User: The target is an antitoxin from Nocardiaceae.

Target sequence: MLDPRVLDNNELEAELAALRRGRDAAMDEGARDVSTADTDHLIARFEDEIRRRHQDGESDQPSTDLP

Starting minibinder: SERRRLRRALRIAVTEYLIYAFLGLEPPEEVSREFERHLERSGAYGLLDEFKERAEKAKSIEEVFDLAEEIADEILAA

Modelled complex:
Amino acid sequence: MLDPRVLDNNELEAELAALRRGRDAAMDEGARDVSTADTDHLIARFEDEIRRRHQDGESDQPSTDLP
Amino acid sequence: SERRRLRRALRIAVTEYLIYAFLGLEPPEEVSREFERHLERSGAYGLLDEFKERAEKAKSIEEVFDLAEEIADEILAA
Repeated sequence: MLDPRVLDNNELEAELAALRRGRDAAMDEGARDVSTADTDHLIARFEDEIRRRHQDGESDQPSTDLP
Repeated sequence: SERRRLRRALRIAVTEYLIYAFLGLEPPEEVSREFERHLERSGAYGLLDEFKERAEKAKSIEEVFDLAEEIADEILAA
């Protein structure tokens, strides 16, 4: 099960960008079905996690990051 | 470690490719090329169609991320 909280900032931003590109491409095809809705939901979860890290402080990293 | 860094880069490349496959879209050339380069290096290129098909049959985008973890592990174990 996917949990954005386990990703480091580089992963989080890369994966969010990939999700947005895919969603945008699907919308260009005029596809607003279940697949697009799931993508929107996951994007929101990634955005929420980024927002939490900014609210908690500038360089807050998830505790599960393996430096 | 370089192993963890390699796995992370691979998983990110795999994930983006699988996102397009899940959505029924053709991935951009650079996305396809990056993923295929990893497959060729690992001798897993013959599995490309199988990976694509599994992503297309996924029930949710979250399952695509689970598949990407599995596929990255399979590629690195090759």

Reply: Every structure and binding outcome discussed here comes from computation, not from experiment.

User: What does I12K/E16F do to the binder?

Reply: It is strongly disfavored by the calculation. In the parent sequence, Ile12 on helix 1 rests against target Ala14, while binder Glu16 touches target Ala18 and forms a salt bridge with Arg21. The variant cannot be placed reliably on the target. A lysine facing a small nonpolar residue, or a bulky ring replacing the glutamate, could be responsible.

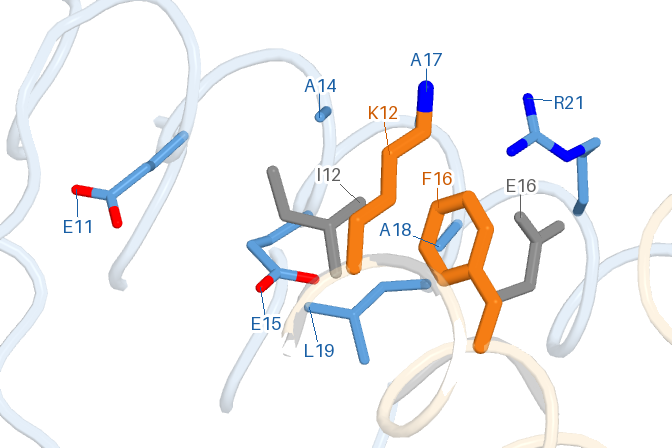
I12K/E16F is overlaid on the parent's pose near target Ala14, Ala18 and Arg21, with old side chains gray, new ones orange and target residues blue. Each close-up shows one of several predicted models, with close polar atoms joined by dashes; the text goes by what most predictions agree on, which may be fewer bonds.

User: How about T15H?

Reply: This mutation is expected to hurt badly. Binder Thr15, on helix 1, lies against target Glu15, and with histidine there no dependable binding mode emerges. The ring may fit poorly where the two helices meet.

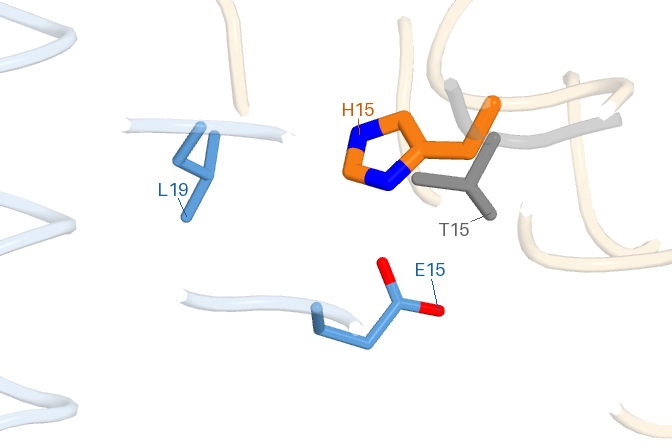
T15H is shown beside target Glu15 and Leu19.

User: What happens with E16D/I19V?

Reply: The pair is predicted to be highly deleterious. Binder Glu16 reaches target Arg21, and binder Ile19 sits against target Ala18 and Leu19. Each mutation removes just one carbon, yet the modelled complex becomes uncertain. Side-chain reach may matter here, though this variant cannot show at which position.

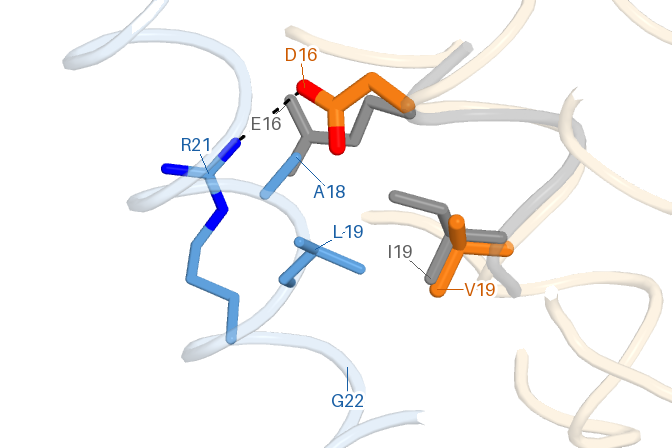
E16D/I19V appears with target Ala18, Leu19 and Arg21.

User: And F22Y?

Reply: It is predicted to be beneficial and joins the parent sequence. Phe22, near the end of binder helix 1, touches target Ser35, whereas tyrosine makes a hydrogen bond to target Asp38. The gain probably comes from keeping the ring while adding a hydroxyl that can donate to the carboxylate.

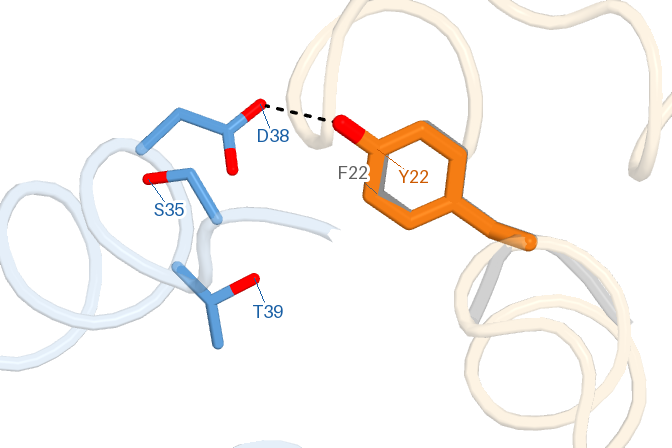
F22Y is drawn with target Ser35, Asp38 and Thr39.

User: How does I19R/L25Y fare?

Reply: It is predicted to destabilize the complex severely. Binder Ile19 covers target Ala18 and Leu19, and Leu25, in the loop after binder helix 1, lies along target Ala25, Ala26 and Glu29. The variant has no trustworthy placement. Pushing a charge onto the nonpolar patch under position 19 is a plausible cause, but the tyrosine may contribute.

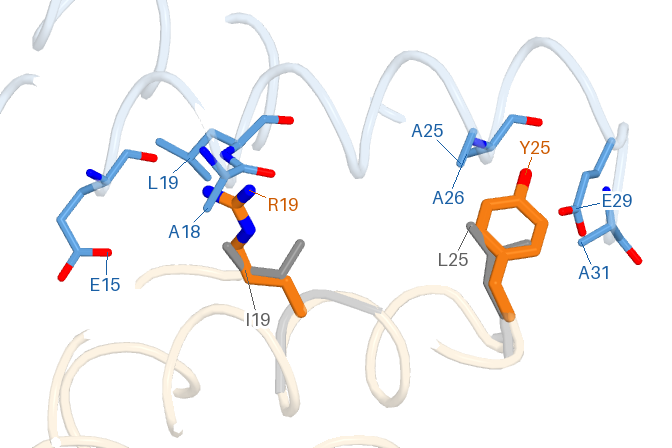
I19R/L25Y is superimposed on the parent's pose near target Ala18, Leu19, Ala25, Ala26 and Glu29.

User: What about L23F/L47R?

Reply: The calculation favors this variant, and both mutations are carried forward. Leu23 on binder helix 1 touches only target Gly22. Phenylalanine keeps that contact and spreads across target Arg23, Ala26, Ala31, Val34, Thr36 and Thr39, while binder Tyr22 picks up target Val34. Glycine's lack of a side chain likely leaves a hollow that suits a flat ring. Binder loop position 47 makes no lasting contact as leucine or arginine, so Phe23 is the likelier contributor, although it is not tested alone.

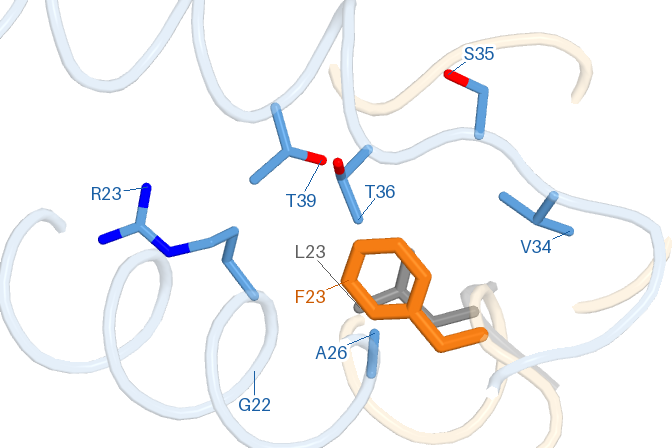
L23F is shown among target Gly22, Arg23, Ala26, Val34, Thr36 and Thr39.

User: What is the prediction for E16S?

Reply: It is predicted to be neutral, and the parent sequence keeps Glu16. Serine gives up the salt bridge to target Arg21 and only grazes that residue and Ala18. The bridge therefore seems to add little, as is common for charge pairs exposed to water.

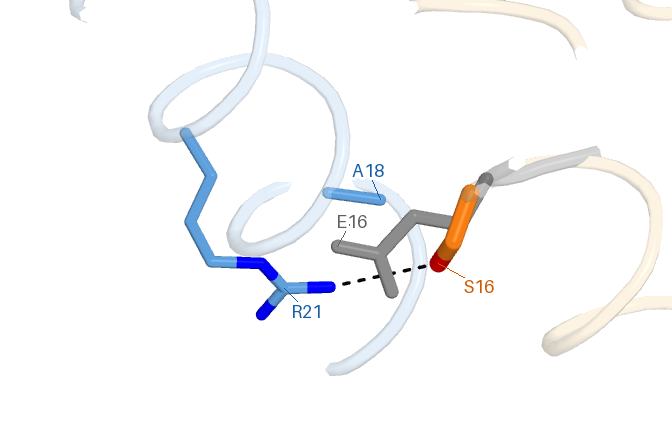
E16S is pictured opposite target Ala18 and Arg21.

User: What comes of T15I/Y20W?

Reply: This pair is expected to help, and both mutations enter the parent sequence. Binder Ile15 leans on target Glu15 as threonine does, and replacing Tyr20 with tryptophan moves that helix 1 contact from target Gly22 to Ala25. Binder Arg11 and Ile12 also settle against target Glu15, with Ile12 leaving target Glu11. Isoleucine shares threonine's branched shape, which histidine lacks, and tryptophan offers a broader surface. Either could account for the gain.

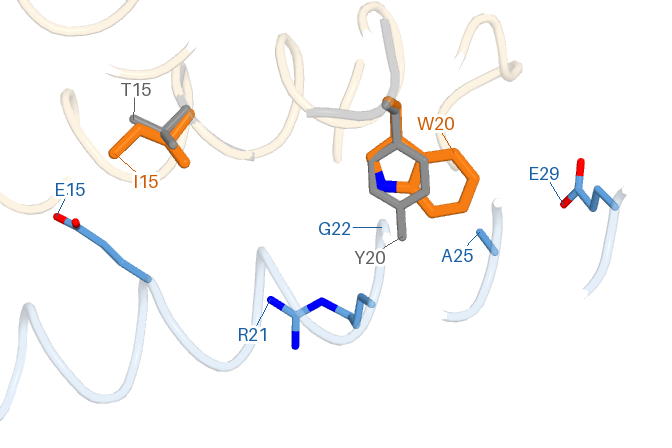
T15I/Y20W appears alongside target Glu15, Gly22 and Ala25.

User: And R4L?

Reply: The calculation is indifferent to it, so Arg4 stays. Leucine at this early helix 1 position loses the salt bridge to target Asp8 and finds no stable partner, and binder Arg11 loses its snug fit against target Glu15. Binder Arg8 also pairs with target Asp8, which may make Arg4 dispensable.

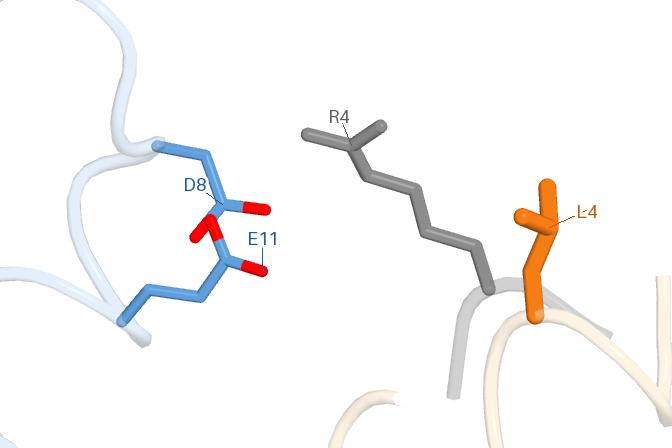
R4L is displayed near target Asp8 and Glu11.

User: What does E16S do now that Ile15 and Trp20 are present?

Reply: Again no real change is predicted, and it is not adopted. Serine loses the bridge to target Arg21 and merely brushes Ala18. Binder Trp20 gains contact with target Arg21 and Gly22, binder Pro28 also meets Arg21, and binder Ile12 parts from target Glu15. These shifts may offset one another, or the bridge may simply be worth little.

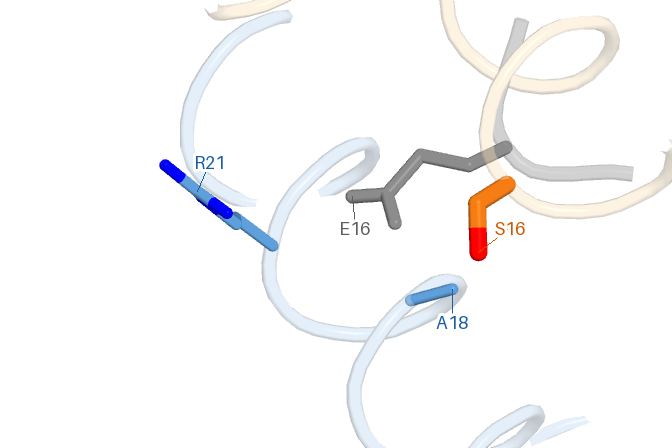
E16S is seen with target Ala18 and Arg21.

User: How about E16W/F65K?

Reply: It is heavily disfavored by the calculation. Phe65, on binder helix 4, nestles among target Leu2, Leu19, Leu42 and Glu15, and the variant yields no credible bound structure. Lysine would put a charge among those leucines, a likely penalty. Tryptophan could also crowd target Ala18 and Arg21, since tolerance of serine at binder position 16 says little about a large ring.

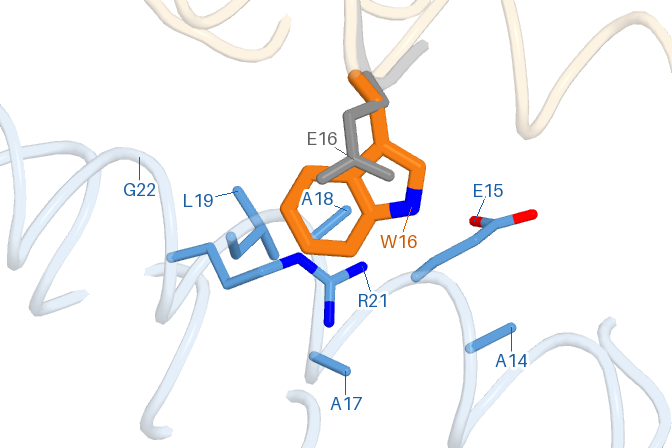
E16W is laid onto the parent's pose near target Ala18 and Arg21.

User: What does Y22R/I61V give?

Reply: This variant is predicted to be deleterious. Binder Arg22 replaces the hydrogen bond to target Asp38 with a salt bridge but loses target Val34. On binder helix 4, Val61 keeps isoleucine's backbone hydrogen bond to target Asp38 and its contacts with Asp38 and Leu42, but no longer reaches Leu19. Binder Phe23 also loses target Thr39. The new charge pair apparently cannot make up for the thinner packing.

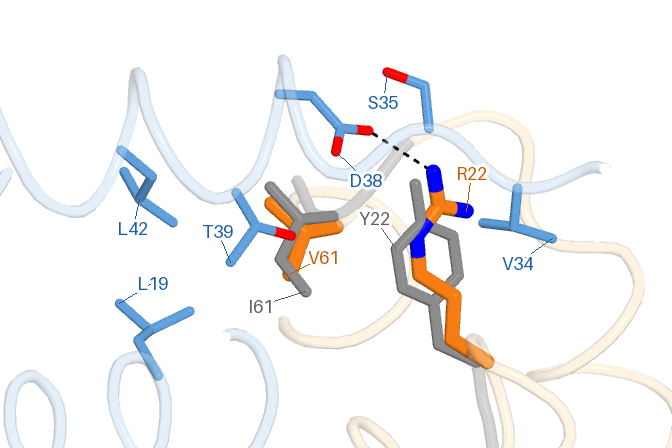
Y22R/I61V is drawn with target Leu19, Val34, Asp38 and Leu42.

User: And E16P/F65I?

Reply: A large destabilization is predicted. Binder Pro16 still touches target Ala18 but cannot bridge to Arg21, and binder Ile65 only skims target Leu2, Glu15 and Leu42, missing Leu19. Binder Arg8 lets go of target Asp8 and Glu11, and binder Arg11 sits less closely on target Glu15. New contacts, from binder Ile12 to target Glu11 and from binder Trp20 and Pro28 to target Arg21, do not compensate. Proline may distort helix 1, and isoleucine seems too small to replace the ring.

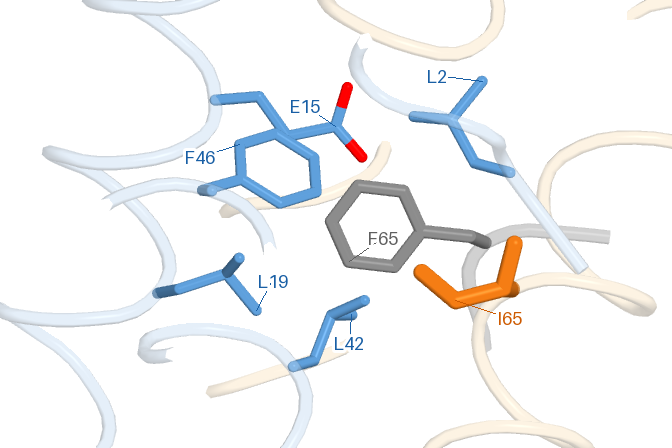
F65I is shown amid target Leu2, Glu15, Leu19, Leu42 and Phe46.

User: What is expected of R11H/I61K?

Reply: It is expected to hurt greatly. Arg11 on binder helix 1 forms a salt bridge with target Glu15, and binder Ile61 fits against target Leu19, Asp38 and Leu42. The variant's position on the target is too uncertain to read contacts from. Histidine is shorter than arginine and mostly uncharged, while lysine brings charge to the leucines, so both mutations are suspects.

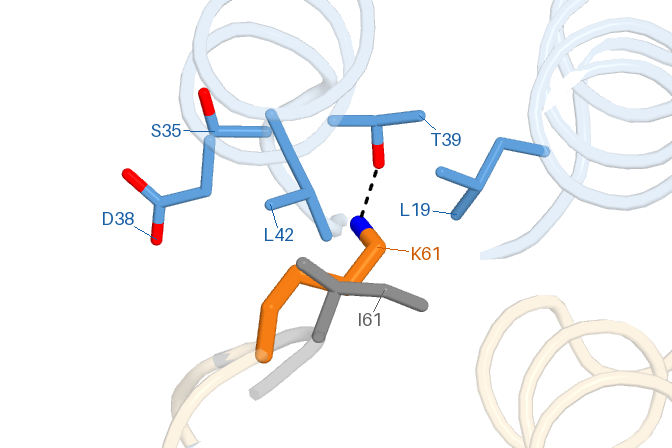
I61K appears next to target Leu19, Asp38 and Leu42.

User: How does R11P/L25S come out?

Reply: The calculation disfavors it. Binder Pro11 loses the hold on target Glu15, although binder Arg7 takes over the salt bridge. Binder Ser25 hydrogen-bonds to target Glu29 but gives up leucine's contacts with target Ala25 and Ala26. Binder Arg8 also leaves target Asp8 and Glu11, and binder Phe65 leaves target Glu15. A disturbed helix, reduced nonpolar contact, or both could explain the result.

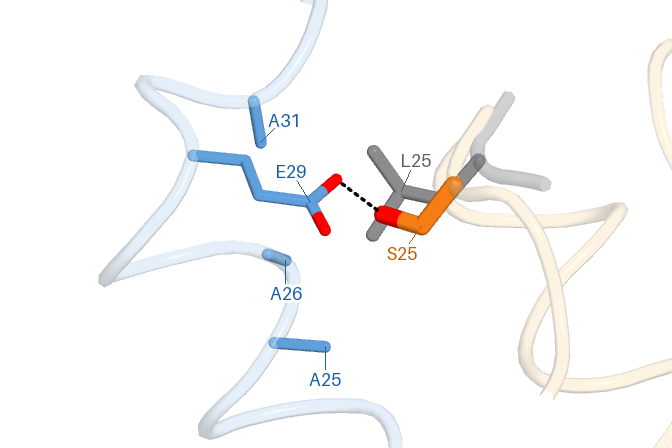
L25S is pictured with target Ala25, Ala26 and Glu29.

User: What about F23Y/L67A?

Reply: It is predicted to destabilize the complex. Binder Tyr23 keeps most of phenylalanine's contacts and hydrogen-bonds to target Thr39, but loses target Arg23, while binder Arg11 fits less closely against target Glu15. The hydroxyl may cost more to bury than its bond repays. Position 67 on binder helix 4 has no persistent target contact either way, though alanine could weaken the binder's own fold.

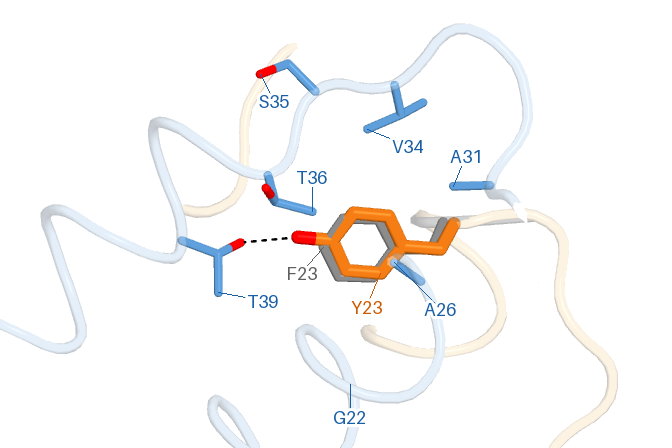
F23Y is displayed among target Gly22, Ala26, Val34, Thr36 and Thr39.

User: Which design is best overall?

Reply: The variant carrying T15I/Y20W/F22Y/L23F/L47R is strongly favored by the calculation over the starting sequence, and its interface is predicted with confidence.

Final sequence: SERRRLRRALRIAVIEYLIWAYFGLEPPEEVSREFERHLERSGAYGRLDEFKERAEKAKSIEEVFDLAEEIADEILAA

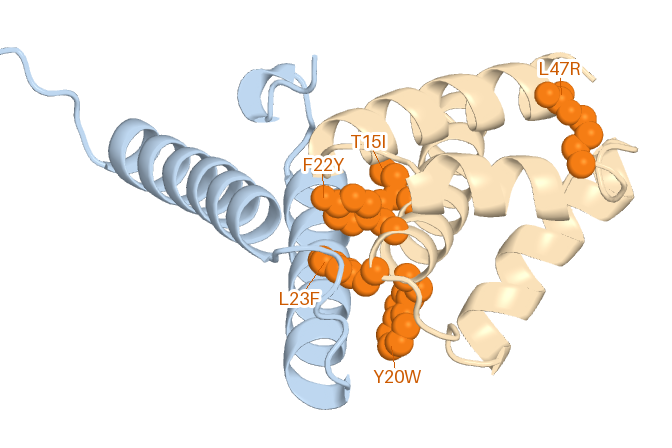
The whole final complex shows the target in pale blue and the binder in pale orange, with side chains that differ from the start as orange spheres.

User: What does this target want from a binder?

Reply: The predictions favor a nonpolar center, with binder Ile19, Ile61 and Phe65 gathered around target Leu19, and the latter two also covering target Leu42. Near the end of binder helix 1, they favor Phe23 over target Gly22 and Tyr22 hydrogen-bonded to target Asp38. Binder Trp20 and Leu25 supply large nonpolar surfaces beside target Ala25, while the binder's branched Ile15 and positively charged Arg11 meet target Glu15. The salt bridges from binder Arg4 and Glu16 each appear optional.

The predictions argue against histidine at binder position 15. They also disfavor variants with positive charge at 19, 61 or 65, smaller side chains at those positions or at 25, arginine at 22, tyrosine at 23, or proline within helix 1. Those warnings all come from paired mutations, so the blame on any single residue remains an inference.